# Nanobody mutations at the surface of a HicB-like antitoxin

The target was a HicB-like antitoxin domain-containing protein from a toxin-antitoxin system, possibly one domain of a longer chain.

Target sequence: MKKHYKTLFEPQDEGGYTVTVPSLPGCISEGDSFDEALANIKEAIALYIESLKADGLPAPEENHLFLEIETYIEETTGA

Starting nanobody (VHH): QVQLQESGGGLVQAGGSLRLSCAASGSTSIIYSMGWYRQAPGKEREFVAGIFRERYRFYADSVKGRFTISRDNDTVYLQMNSLKPEDTAVYYCAADTSRSGVIFAPFDYWGQGTQVTVSS

Co-folded model of the target and the binder:
């Protein structure tokens, strides 16, 4: 069954990514590359959902909005 | 092989505080996640708080704002404030070696547990 999850990829200082899933609190992974981190978070999501089902718990609902907004900010070129 | 040793449990009045500690020993370089789970009599074990690496923290909704997890290398701490009688349980330290942290999946290693009792 195909399902969609919004994910947050955070670049690591040493290279690679740490990945979290806002709709699934406590689901996190990391990888040394984008592709590795993507593969790892897919596996972590599958395990998270499987574990909820095994415990008889409902899957969390996505309730986050991710919006890109435009606004004006002051330049810091003056004291 | 990883061994976990909890400390800091005890009896406290409602509204009080306790600080739990858990030290990991053995092959600790493979630990990515550490955390705390609890089990009250007649209930299933539930997730309390977890930390991935030393940075990414997760809390059960029932403890947010009251409990704080922190980690210094191989030692994890749980600061428990504003304690309620419903926090009464055996608290288990857990550690996981996966590069993924999944709070509902079984962690690889578990401590023996420490009793926390919150009286009215």
């Amino acid at each position: 069954m195909k399902k969609h999850y919004k994910t947050l990829f955070e670049p690591q200082d040493e290279g690679g990514y740490t990945v979290t899933v806002p709709s699934l609190p406590g689901c996190i992974s990391e990888g040394d590359s984008f592709d590795e981190a993507l593969a790892n978070i897919k596996e972590a999501i599958a395990l998270y959902i499987e574990s909820l089902k095994a415990d008889g718990l409902p899957a969390p609902e996505e309730n986050h909005l991710f919006l890109e907004i435009e606004t004006y900010i002051e330049e810091t070129t003056g004291a | 092989q990883v061994q976990l040793q909890e400390s800091g449990g005890g009896l406290v009045q409602a509204g009080g505080s306790l600080r739990l500690s858990c030290a990991a020993s053995g092959s600790t370089s493979i630990i990515y996640s550490m955390g705390w789970y609890r089990q009250a009599p007649g209930k299933e074990r539930e997730f309390v708080a977890g930390i991935f690496r030393e940075r990414y923290r997760f809390y059960a909704d029932s403890v947010k704002g009251r409990f704080t997890i922190s980690r210094d290398n191989d030692t994890v701490y749980l600061q428990m404030n504003s304690l309620k009688p419903e926090d009464t349980a055996v608290y288990y330290c857990a550690a996981d070696t996966s590069r993924s942290g999944v709070i509902f999946a079984p962690f690889d290693y578990w401590g023996q547990g420490t009793q926390v009792t919150v009286s009215s």

The target site combined a sheet bearing E10, T18, I28 and E30, loop residues G26 and D32, and a helical face running from E36 to L52. The nanobody met it chiefly through CDR2 and CDR3. Residues are numbered sequentially along each chain, without an antibody scheme, and all mutations were in the binder.

Nothing was assayed: all structures and effects on binding are model predictions. Each mutant was compared with the parent, the best design up to that point.

## 1. Y56L and I103L

In CDR2, Y56 hydrogen-bonded to target E10 and lay against T18 and I28. In CDR3, I103 paired its backbone with target G26. The mutant scored below the parent and had no reliable pose. Leucine lacks tyrosine's hydroxyl and ring, a plausible cost at 56, although the two effects were not separated.

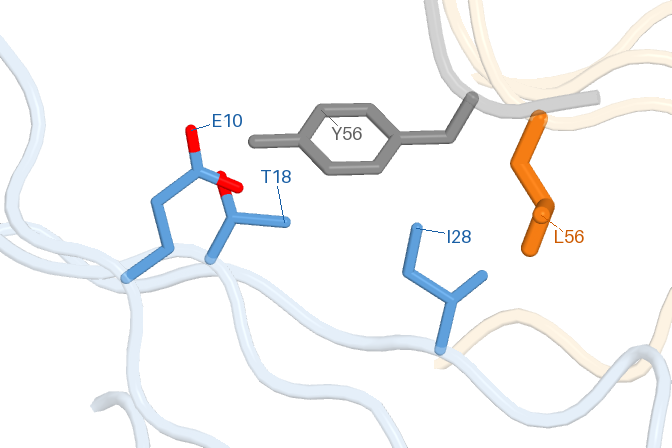
Y56L near target E10, T18 and I28, with the old side chain in gray, the new one in orange and target residues in blue. Dashes in these pictures mark polar contacts in a single prediction; the text counts only contacts that most of the models share.

## 2. R53K, F58Y and G101A

R53 formed a salt bridge with target E30, F58 rested on target G26 and I28, and G101 made a backbone hydrogen bond with target I28. This mutant scored above the parent and replaced it.

K53 turned to target Q12 and E14, Y58 covered target P25 and G26, and A101 kept the backbone bond. Binder S100 also gained hydrogen bonds to target E43 and the N40 backbone. These may have helped, but no single mutation could be credited.

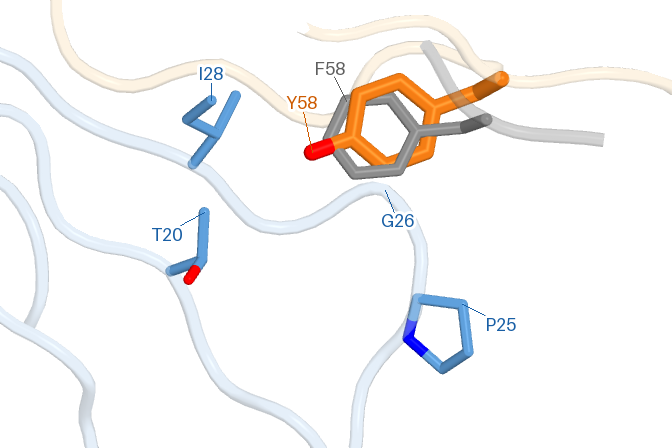
F58Y beside target T20, P25, G26 and I28.

## 3. K53R, R99G and F104P

K53 bonded to target Q12 and E14, and F104 touched target Y48. R99 paired its backbone with target E30 and formed salt bridges with E30, D32 and E36. The mutant scored far below the parent, and its placement was uncertain. Glycine removed the charge facing an acidic cluster, while proline removed an aromatic ring and constrained CDR3. Either could have been costly.

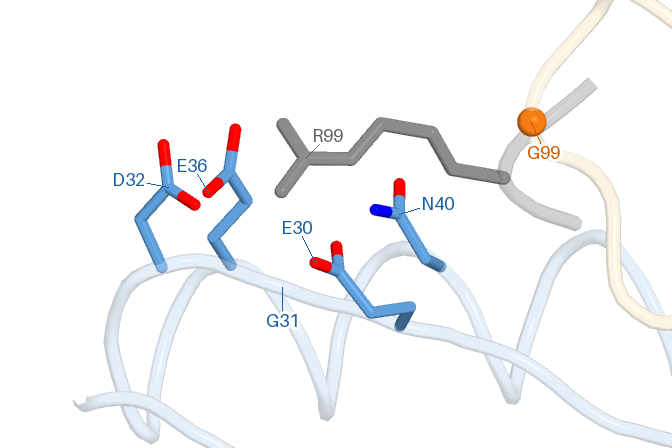
R99G overlaid on the parent's pose, near target E30, D32 and E36.

## 4. Y58L, S100H and V102Q

Y58 covered target P25 and G26, S100 bonded to target N40 and E43, and V102 sat against target L47 and Y48. Together the mutations scored far below the parent, with no dependable pose. Histidine may have crowded the helix, and polar glutamine probably suited the hydrophobic patch poorly.

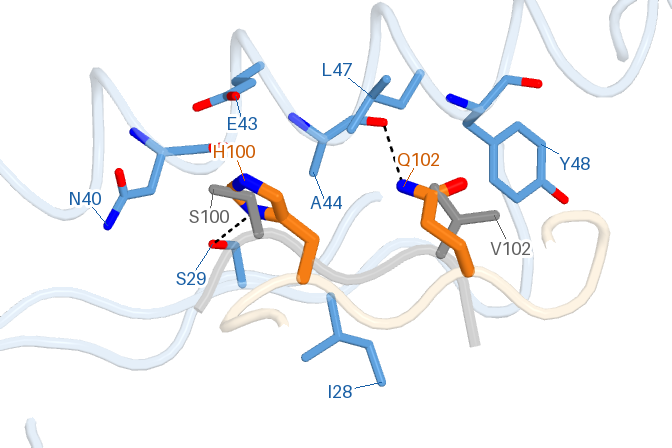
S100H and V102Q among target N40, E43, A44, L47 and Y48.

## 5. S100L

S100 lay against target E43 and A44, hydrogen-bonding to E43 and the N40 backbone. This single mutation scored far below the parent.

Leucine touched target S29, N40, E43 and A44 but made neither hydrogen bond. Added nonpolar contact evidently did not replace a small hydroxyl-bearing side chain fitted against the helix.

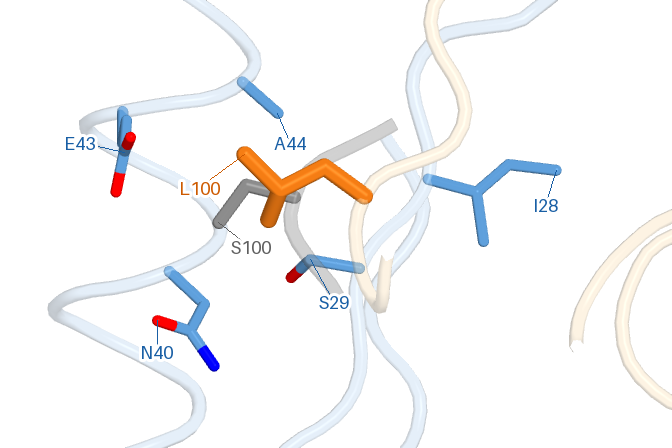
S100L between target S29 and helix residues N40, E43 and A44.

## 6. R99K and A101K

R99 bridged target E30, D32 and E36, while A101 bonded to target I28 through its backbone. The mutant scored about level with the parent, which was retained.

K99 kept the salt bridges to target D32 and E36, losing that to E30, and both backbone bonds survived. Positive charge thus seemed largely sufficient at 99, while the main-chain contact at 101 accommodated a longer residue.

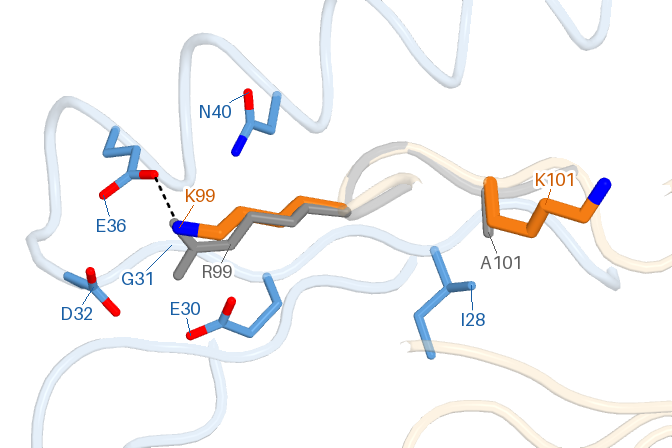
R99K and A101K near target I28, E30, D32 and E36.

## 7. S100N, A101V and F104Y

S100 bonded to target N40 and E43, A101 paired with target I28, and F104 contacted target Y48. The combination scored below the parent.

N100 bonded to target S29 instead, V101 added packing on target I28, and Y104 reached target L52 and L57 as well as Y48. Losing serine's hydrogen bonds may have outweighed these additions.

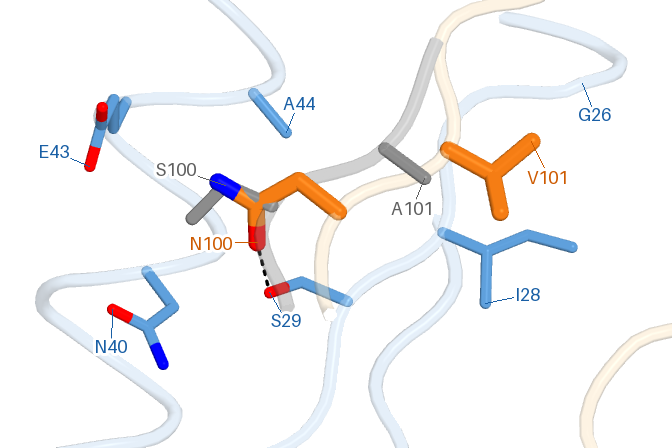
S100N and A101V near target I28, S29, N40 and E43.

## 8. R99L and S100T

R99 engaged the target's acidic cluster, and S100 bonded to its helix. The pair scored far below the parent and could not be placed with confidence. Leucine cannot form salt bridges, and threonine, though it retains a hydroxyl, adds a methyl group where space may have been limited.

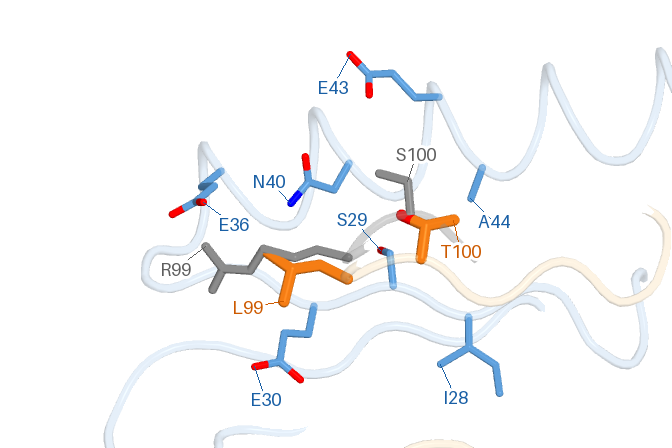
R99L and S100T near target E30, E36, N40 and E43.

## 9. R55I, Y56F and S100F

R55 and Y56 both held target E10, by a salt bridge and a hydrogen bond respectively, while S100 bonded to target N40 and E43. The mutant scored far below the parent, leaving its pose unresolved. All three mutations removed a polar group used in the interface, which probably explains the drop.

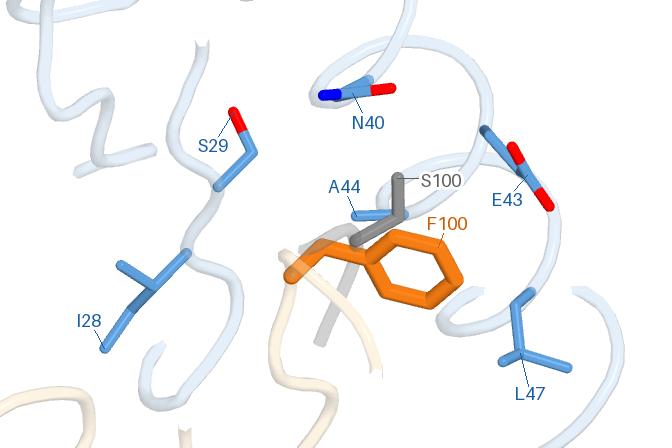
S100F beside target S29, N40, E43 and A44.

## 10. Y32L

Y32, in CDR1, rested against target E30. The leucine mutant scored above the parent and was carried forward.

L32 only grazed target E30, and no new contact explained the gain. The ring was apparently dispensable.

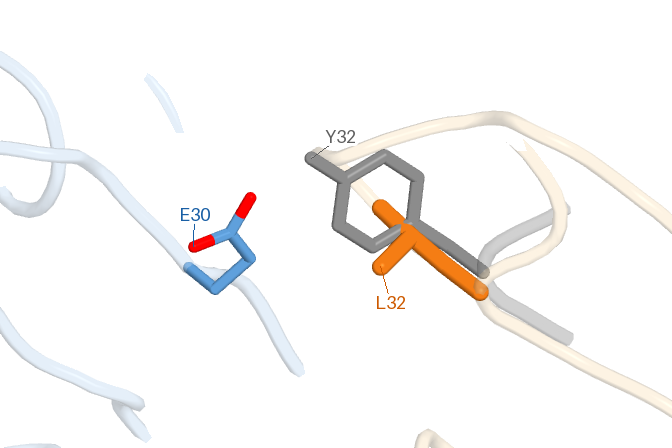
Y32L next to target E30.

## 11. K53Y, Y58L and I103N

K53 bonded to target Q12 and E14, Y58 touched target P25, and I103 lay on target G26. This combination scored far below the parent and gave no trustworthy pose. It removed a positive charge, the ring at 58 and a hydrophobic CDR3 side chain, any of which might have mattered.

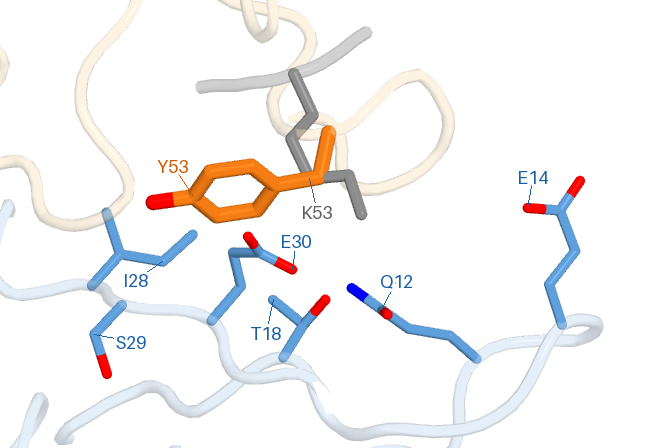
K53Y near target Q12, E14 and E30.

## 12. K53R and I103L

K53 faced target Q12 and E14, and I103 packed and backbone-bonded with target G26. Scoring above the parent, this mutant became the new one.

R53 regained the salt bridge to target E30. L103 kept the backbone bond and also reached target I28, while binder V102 and F104 added contacts with target A44 and L52 respectively. Leucine, branching farther from the backbone, may have seated CDR3 better, though arginine could share the credit. Both mutations had appeared in lower-scoring mutants, which suggests that their companions caused those losses.

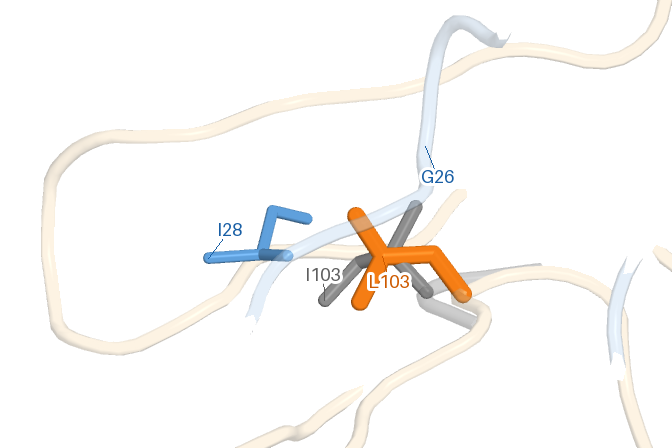
I103L against target G26 and I28.

## 13. L103I and F104Y

L103 contacted target G26 and I28, and F104 lay across target Y48, S51 and L52. The mutant scored far below the parent.

I103 lost target I28, and Y104 retained only target Y48. Reduced packing was a plausible cause. Tyrosine had reached farther in mutant 7, however, so its fit seemed to depend on its neighbors.

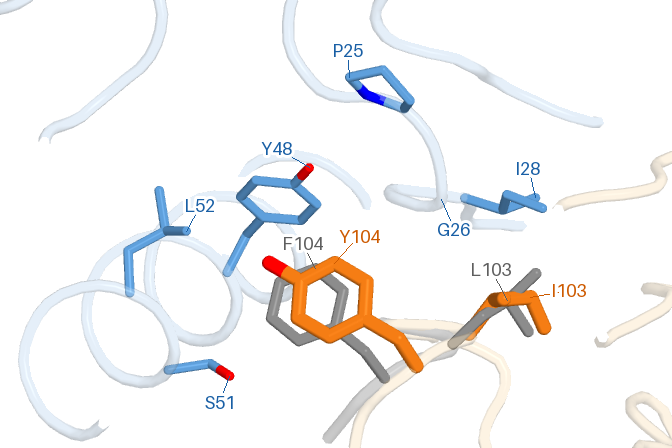
L103I and F104Y near target G26, I28, Y48, S51 and L52.

## 14. Y56Q and L103D

Y56 bonded to target E10 and covered T18, T20 and I28, while L103 packed against target G26 and I28. These mutations scored far below the parent, and no pose was convincing. Glutamine lacks the ring's broad surface, and aspartate probably introduced an unwelcome charge at a nonpolar spot on an acidic target.

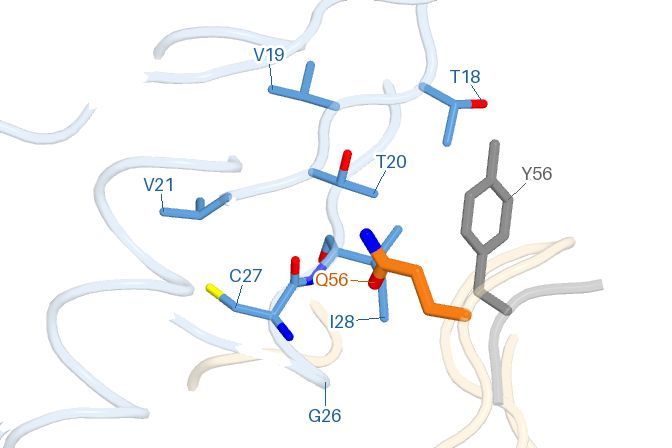
Y56Q overlaid on the parent's pose, near target T18, T20 and I28.

## 15. L103Y and F104W

L103 touched target G26 and I28, and F104 touched target Y48, S51 and L52. The double mutant scored far below the parent.

W104 kept the same partners, but Y103 exchanged target I28 for Y48. Binder S100 lost its bonds to target N40 and E43, turning to S29. The larger rings may have shifted CDR3 out of its favored position.

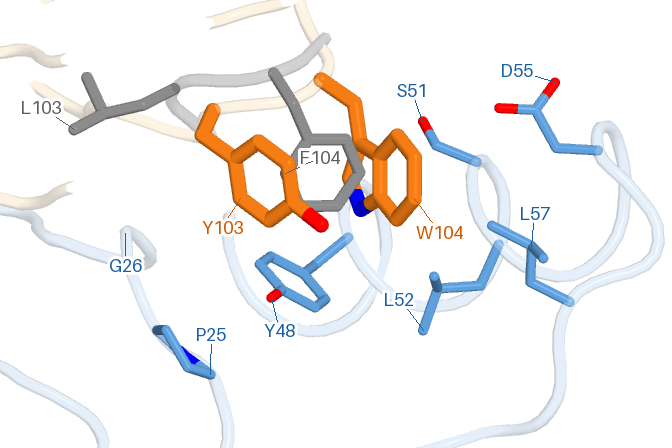
L103Y and F104W near target G26, Y48, S51 and L52.

## 16. F52S, Y58L and V102L

Binder F52 covered target I28 and E30, Y58 covered target P25 and G26, and V102 nestled against target A44, L47 and Y48. The mutant scored far below the parent, with its orientation in doubt. Removing two CDR2 rings probably weakened packing, and leucine may have been too large at 102.

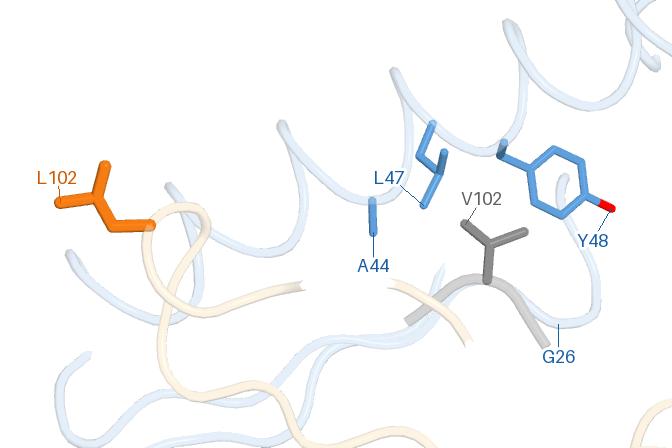
V102L overlaid on the parent's pose, near target A44, L47 and Y48.

## The resulting design and the target's preferences

Mutant 12 was the best overall. It scored far above the starting nanobody and had a confidently predicted interface. It carried Y32L, F58Y, G101A and I103L, with position 53 back at arginine.

Final sequence: QVQLQESGGGLVQAGGSLRLSCAASGSTSIILSMGWYRQAPGKEREFVAGIFRERYRYYADSVKGRFTISRDNDTVYLQMNSLKPEDTAVYYCAADTSRSAVLFAPFDYWGQGTQVTVSS

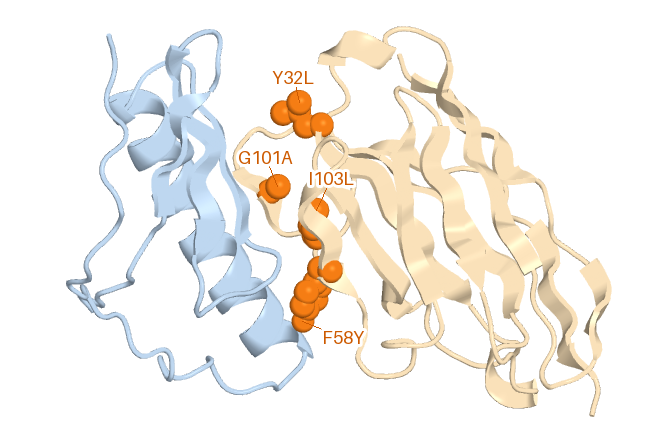
The final complex, with the target in pale blue, the binder in pale orange and side chains that differ from the start as orange spheres.

The predictions favored a CDR3 whose backbone paired, at positions 99, 101 and 103, with target E30, I28 and G26. Its side chains were best as a positive residue at 99 facing target D32 and E36, serine at 100 bonding to target N40 and E43, and moderately sized hydrophobic residues at 102 to 104 (valine, leucine and phenylalanine) covering target I28 and the helical face around Y48.

In CDR2, they favored aromatic rings at 52, 56 and 58 over the target's sheet and adjoining loop, with R53 meeting target E30, and R55 and the Y56 hydroxyl holding target E10. CDR1 needed no ring at 32.

The clearest change to avoid was replacing S100 with a larger hydrophobic residue. The predictions also argued against removing positive charges or CDR2 rings, placing polar residues at 102 or 103, and enlarging 103 and 104 together, although those lessons came from combined mutations and were less certain.